# Mutating a minibinder against a DUF6848 protein

The target is a DUF6848 domain-containing protein from Desulfobacterales, and the sequence used may be just one domain of it.

Target sequence: MAQTSPIENTEEQAATGPKYKAFTHDFFDSFSEQDVSVSLRFAQPGAKSTERAQKQMMKSPTLALKNLCAGSVHPDDKALMTEKFEAFPGLASTFGGALLKACGFGDLGN

The binder was a helical miniprotein of 76 residues.

Starting design: SIEDEVEAEAKKIVPLLSSRILEKIALAIIPILVFLEQNYGESPLGQLIMRTLKRVLQVIWDQLKENRERARRANQ

The two are predicted to dock like this:
């Protein structure tokens, strides 16, 4: 006899996954002359991801922040993030900086 | 060298600053490094400024790590 009922997702099972928070940045794009709003969801980076970003920062600041974002972004937002970071290279600094502020620095700085 | 002198001064000043202030300074340095890498990465002056800021950032991160270790020991 096969499993007789589908395992129904519970809020407890969903609560055990990463918690994502939306980060939104609004700016004016001078080349298209339009206001742009980019919203991406990120999980809090762990200590390993933060340490990796700190080490990578010494070689390539842009790559370090891109990798930090890529490791933390919601899977459904990854393609959008890639597109927007290519179109607007400064966004890696914007979102990467927000992630660094959110993850380890504030917890240490009581 | 200039980066050696700046690093030496940072090692004197950074331990006197709170973790909150150090975090704000580090968060201000990071976008400057990205800007220099993207716009002045091939410039000798840009490279010098980036190396110097990376030295300061490393001193700050080392101090934040020490502050975390000190806080953990104080809570035992």
């Amino acid at each position: 006899m096969a499993q007789t009922s589908p395992i129904e997702n519970t809020e407890e099972q969903a609560a055990t996954g990463p918690k994502y928070k939306a980060f939104t940045h609004d700016f004016f794009d001078s080349f298209s002359e339009q206001d742009v709003s980019v919203s991406l969801r990120f999980a809090q980076p762990g200590a390993k991801s933060t340490e990796r970003a700190q080490k990578q920062m010494m070689k390539s600041p842009t790559l370090a922040l891109k990798n930090l974002c890529a490791g933390s972004v919601h899977p459904d937002d990854k393609a959008l993030m890639t597109e927007k970071f290519e179109a607007f290279p400064g966004l890696a600094s914007t979102f990467g900086g927000a992630l660094l502020k959110a993850c380890g620095f504030g917890d240490l700085g009581n | 060298s200039i980066e050696d002198e700046v690093e030496a001064e940072a090692k004197k000043i950074v331990p006197l600053l709170s973790s909150r202030i150090l975090e704000k300074i580090a968060l201000a340095i990071i976008p400057i490094l990205v800007f220099l890498e993207q716009n002045y990465g091939e410039s000798p002056l840009g490279q010098l400024i980036m190396r110097t800021l990376k030295r300061v950032l490393q001193v700050i991160w080392d101090q934040l790590k020490e502050n975390r270790e000190r806080a953990r020991r104080a809570n035992q």

The site takes in the target's helical residues around M57, M58 and P61, a second stretch from P89 to K101, and the loop from G104 to D107. The binder faced it with helices 2 and 3. All structures and binding changes here came from a computational model, and none was measured.

Mutations are always in the binder. Each mutant was built on the best design so far and compared with it.

## Helix 2, from the target's F105 to its T62

The call for E23L+Q38T was that predicted binding stayed about flat, so neither mutation was kept. On helix 2, the binder's E23 had rested against target F105, and leucine extended that contact to G104 and L108. Near the other end of the helix, Q38 had grazed target T62 and P89, while threonine grazed only T62. Small contacts lost at binder E37 and W61 may have offset leucine's wider reach.

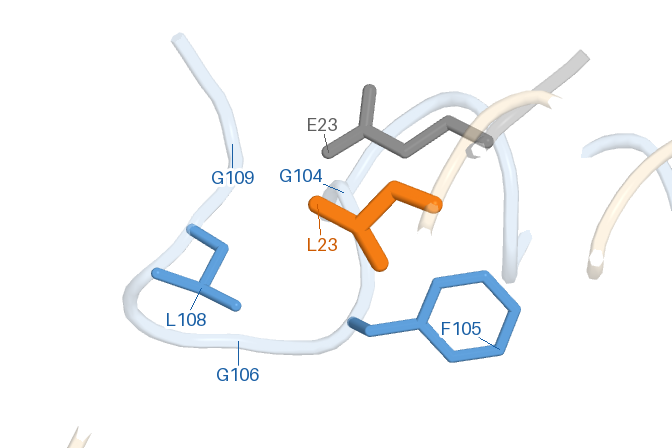
E23L beside target G104, F105 and L108, with the old side chain gray, the new one orange and target residues blue. These views use one predicted model apiece and draw its polar contacts as dashes; a bond that most other predictions lack is treated as absent in the text.

With E23D+L57K, the binder was predicted to bind far less readily, and the pair was dropped. The model could not place this mutant reliably, leaving no new contacts to read. Aspartate shortened the side chain beside target F105, while lysine put a charge on helix 3 where leucine had met target M58. Burying a charge against methionine would plausibly be costly.

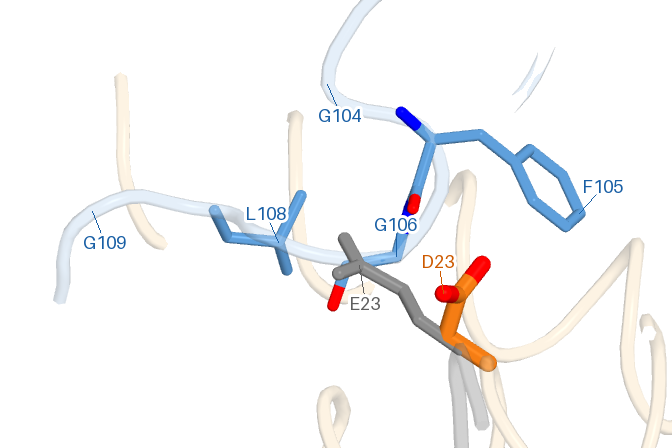
E23D near target G104, F105 and L108.

When E23F+E37V+Q38Y was made, the binder was expected to bind far worse, and its position became uncertain. Binder E37 had hydrogen-bonded to target S60 and T62, including the T62 backbone, which valine's side chain cannot do. The aromatic rings added at 23 and 38 could also have contributed. The mutant was discarded.

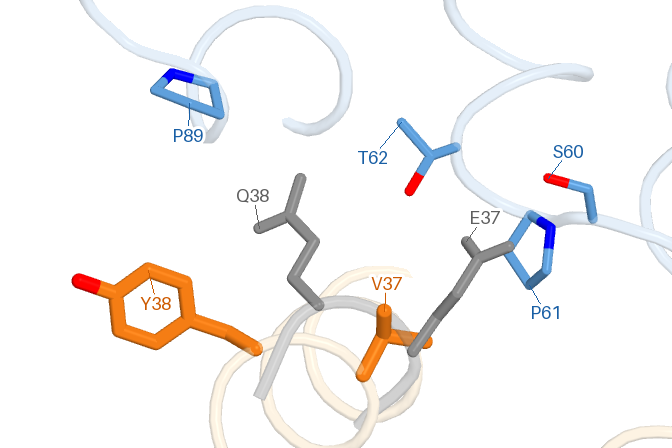
E37V+Q38Y laid onto the earlier design's pose, with target S60, P61, T62 and P89.

The computed outcome of E23H+E37Y+W61L was a much less stable complex with no dependable arrangement, so it too was discarded. Besides putting histidine next to target F105, it replaced the hydrogen-bonding carboxylate at 37 with a bulky ring. It also shrank binder W61, which had spanned target Q54, M57, M58 and F105. The three effects could not be separated.

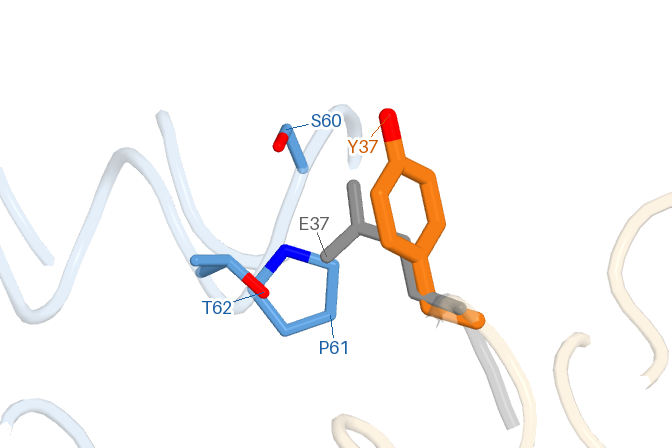
E37Y with target S60, P61 and T62.

## Helix 3 and the surface around the target's M58 and P61

For Q38M+W61F, the predicted verdict was improvement, and this became the best design so far. Methionine at 38 settled against target P89, which glutamine had only brushed. On helix 3, phenylalanine kept tryptophan's contacts with target Q54, M58 and F105 but gave up M57. Binder L27 also reached target G97, and binder K54 gained a hydrogen bond to the target's K59 backbone. A nonpolar partner for proline or a better-fitting ring could each explain the gain.

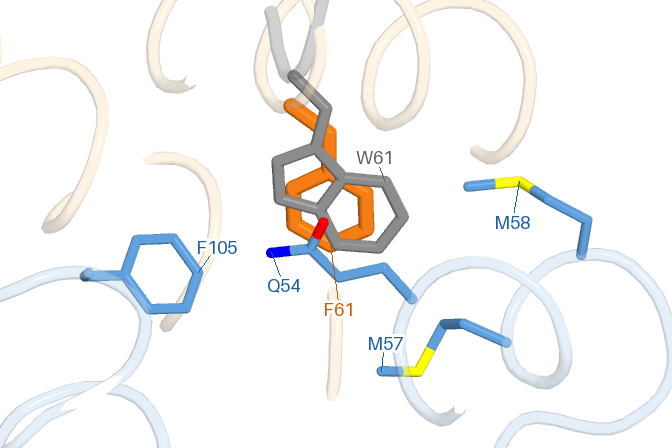
W61F among target Q54, M57, M58 and F105.

The call for I2F+E23Q+K54M was that predicted binding went up, and all three were carried forward. Glutamine at 23 stayed against target F105 and added hydrogen bonds to the G104 backbone and to D107. Unlike glutamate, its amide can donate such bonds and is not repelled by aspartate. Methionine at 54 gave up lysine's bonds to the target's M58 and K59 backbone but still lay against M58 and P61, and binder M50 also reached P61. Position 2, on helix 1, had no lasting target contact either way.

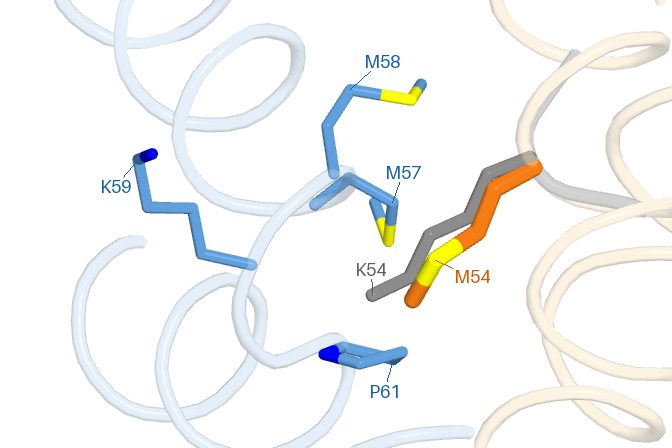
K54M with target M57, M58, K59 and P61.

With L33D+M38W+M54K, the binder was modelled as binding far less readily and had no reliable placement, so the mutant was rejected. Aspartate put a charge where leucine, on helix 2, had covered target P61, and tryptophan added bulk beside target P89. These two were likelier causes than lysine at 54, which earlier designs had accommodated.

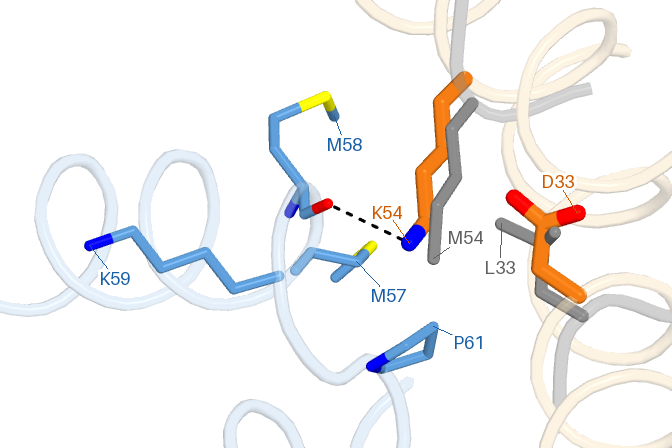
M54K+L33D with target M57, M58, K59 and P61.

## The rim and the target's G104–D107 loop

When K24E+T52I was made, the binder was predicted to bind better, and this became the best design so far. Neither position 24 on helix 2 nor 52 on helix 3 touched the target consistently, before or after. Binder R68 even lost a hydrogen bond to the target's G106 backbone. The contacts did not explain the gain, though an effect on the binder's own fold or overall charge was possible.

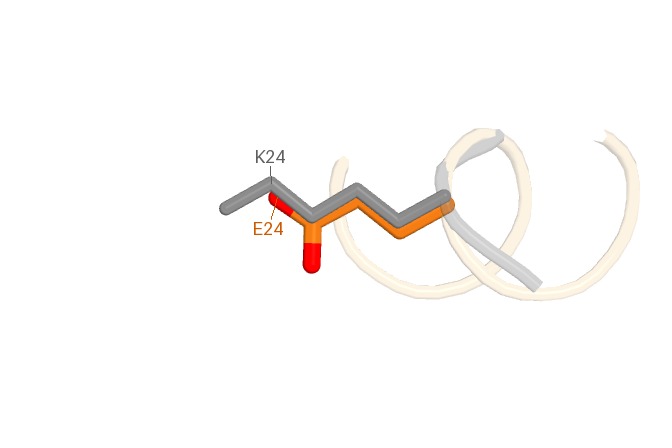
K24E, with no target residue close enough to be drawn.

The computed outcome of E9I+M54K+Q58L was an essentially unchanged complex, and it was not adopted. Lysine at 54 restored the hydrogen bonds to the target's M58 and K59 backbone, while leucine at 58 met target M58 as glutamine had. Position 9, on helix 1, remained out of steady contact. Binder L57 gained target M57, and binder E37 lost target P61. Position 54 appeared to accept either lysine or methionine, perhaps because both offer a long, flexible chain.

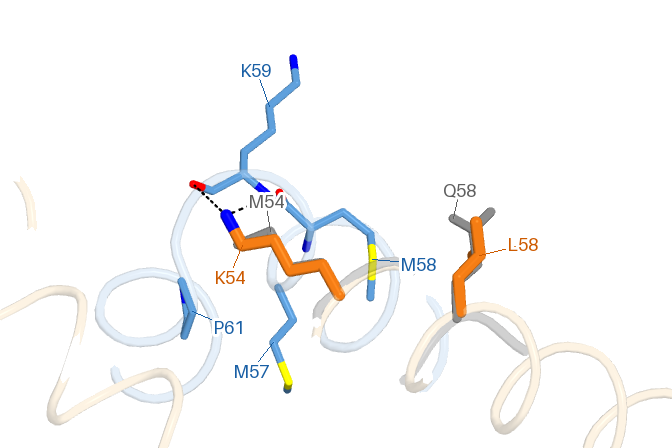
M54K+Q58L with target M57, M58, K59 and P61.

For Q23N+A26P, the predicted verdict was impairment, and the pair was dropped. The shorter asparagine bonded to the target's F105 backbone but lost glutamine's bonds to G104 and D107. Proline at 26 touched target F105 as alanine had, yet it lacks a backbone NH and may have distorted helix 2. Consistent with a shift, binder L27 traded target G97 for L100, and binder M38 reached target T62.

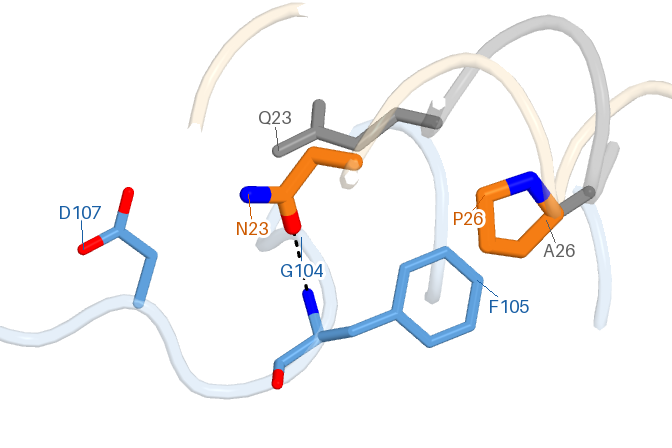
Q23N+A26P with target G104, F105 and D107.

The call for L33F+R68H+R72T was that predicted binding went sharply down, so it was not kept. Binder R68, on helix 3, had formed a salt bridge with target D107 and a hydrogen bond to the F105 backbone. Histidine, shorter and mostly neutral, touched only target L108, and binder Q23 exchanged its bonds to target G104 and D107 for one to the F105 backbone. Phenylalanine at 33 added target M57 to P61, while position 72 had no regular contact. Losing the polar links to the loop was a plausible cause.

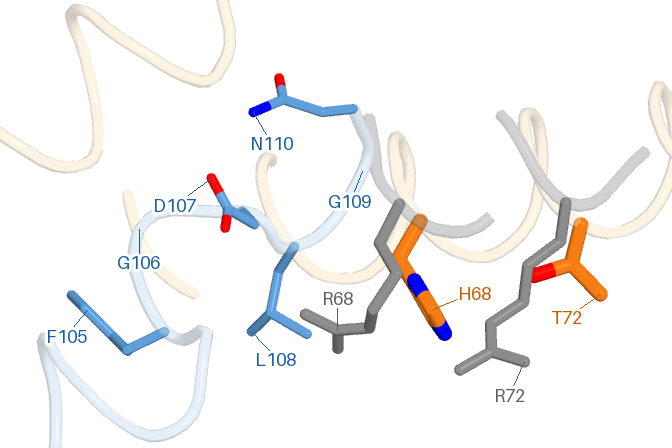
R68H+R72T beside the target stretch from F105 to N110.

## The middle of the two-helix face

With L33W+V34Q, the binder was expected to bind far less readily, and the model found no convincing arrangement. Both helix 2 residues had lain against target P61, with V34 also touching target S93. Tryptophan may have been too large there, and glutamine both too long and too polar. Neither was kept.

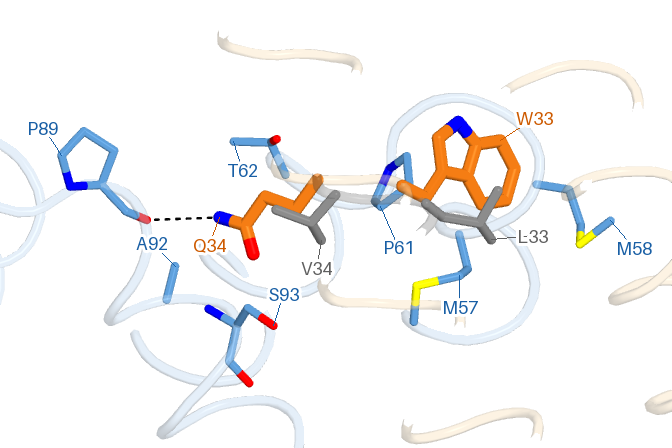
V34Q+L33W with target residues including M57, P61, P89 and S93.

When L27I+E37M+F61D was made, predicted binding was far worse and the placement unreliable, so it was rejected. Methionine could not reproduce the hydrogen bonds from binder E37 to target S60 and T62. Aspartate replaced the ring between target M58 and F105 with a charge, and isoleucine changed the shape presented to target G97, K101 and F105. Any of these could have mattered.

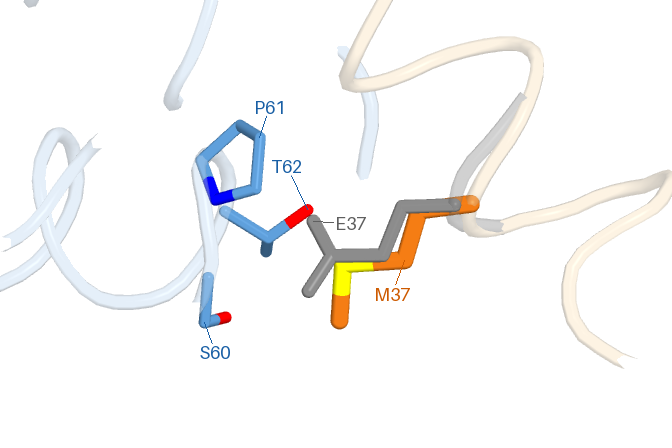
E37M laid onto the earlier design's pose, with target S60, P61 and T62.

The computed outcome of E37K+M54G was a strongly destabilized complex of uncertain geometry, and it was dropped. Lysine's side chain donates hydrogen bonds but cannot accept them, so it probably could not stand in for glutamate at target S60 and T62. Glycine removed the side chain covering target M58 and P61, and it also tends to loosen helices.

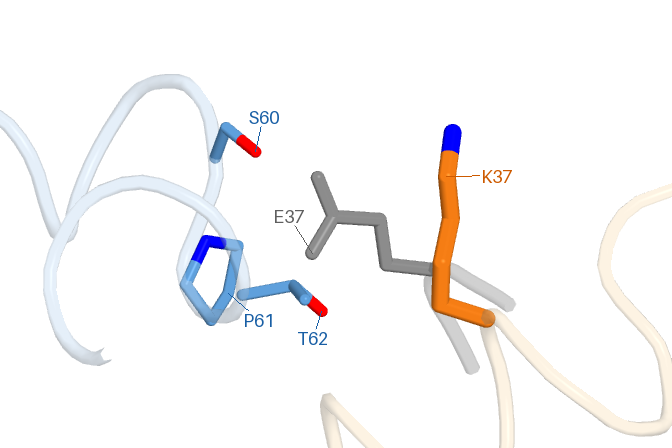
E37K with target S60, P61 and T62.

For I30F+L57Q, the predicted verdict was severe impairment, with no trustworthy placement, and the pair was discarded. Binder I30, on helix 2, had fitted against target M57 and F105, where a rigid ring may have lacked room. Glutamine made the helix 3 contact with target M58 polar, as lysine had in another poorly scoring mutant.

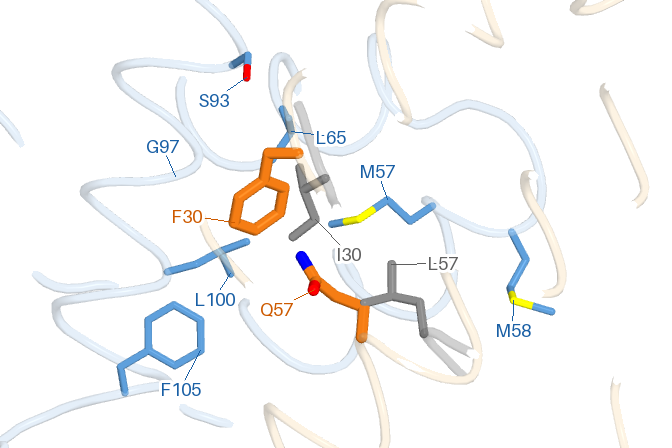
I30F+L57Q with target residues including M57, M58, L65 and F105.

The call for L27I+L33N was that predicted binding fell steeply, with the binder's position unresolved, so neither was kept. Isoleucine branches closer to the backbone than leucine and may have fitted poorly against target G97, K101 and F105. Asparagine offered a polar amide to the nonpolar ring of target P61. Neither mutation was tested alone.

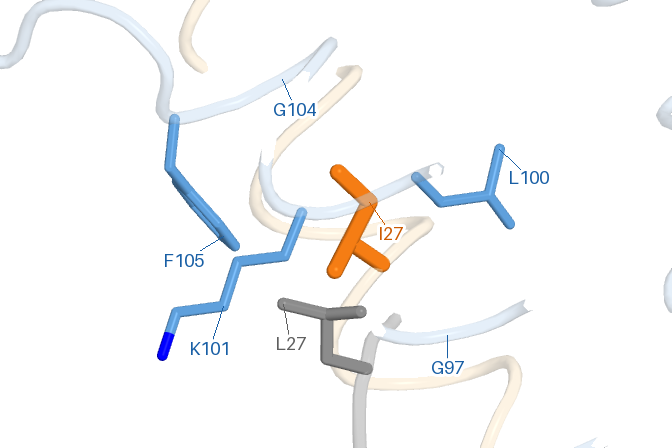
L27I with target G97, L100, K101, G104 and F105.

With L57W+F61Q, the binder was predicted to bind far less readily, and the mutant was rejected. Tryptophan at 57 reached target Q54, M57 and F105 but left M58. Glutamine at 61 kept target Q54 and F105 and also left M58, while binder Q23 lost its bonds to target G104 and D107. Moving the aromatic ring one turn along helix 3 apparently did not replace what was lost.

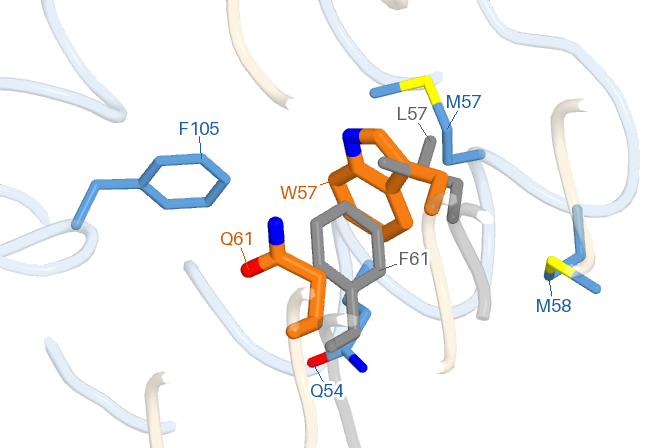
F61Q+L57W with target Q54, M57, M58 and F105.

## The resulting interface

The best design overall carried I2F, E23Q, K24E, Q38M, T52I, K54M and W61F. It was predicted to bind far better than the starting design, with a confidently modelled interface.

Final design: SFEDEVEAEAKKIVPLLSSRILQEIALAIIPILVFLEMNYGESPLGQLIMRILMRVLQVIFDQLKENRERARRANQ

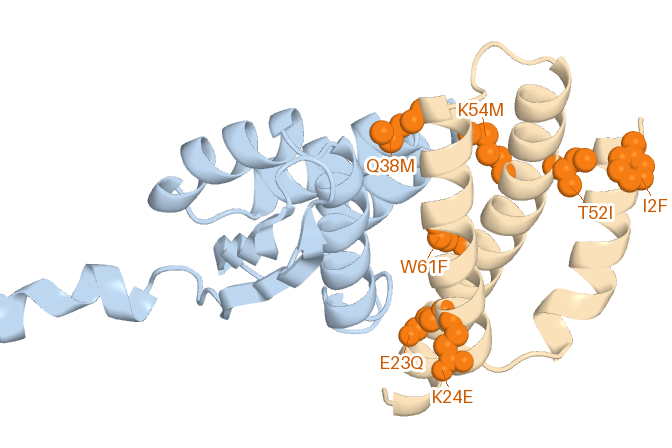
The whole final complex, with the target pale blue, the binder pale orange and side chains that differ from the start as orange spheres.

## What this target wants

Because mutations came in groups, these preferences are inferences. The predictions favor a nonpolar face over the target's M57, M58, P61 and F105. On the binder, that means aliphatic L27, I30, L33, V34 and L57, an aromatic ring at 61, and a long chain such as methionine or lysine at 54. Methionine at 38 extends this face to target P89.

Around it, the predictions favor polar side chains with the reach to meet specific partners. Binder E37 bonds to target S60 and T62, while Q23 and R68 hold the G104–D107 loop. Binder K65 adds a salt bridge to target E51, though it was never varied.

The models disfavored mutants that replaced E37, shortened R68, put proline at 26, or placed polar or charged groups at 33, 34, 57 or 61. Bulky rings at 30, 33 or 57 also appeared only in mutants with much weaker predicted binding.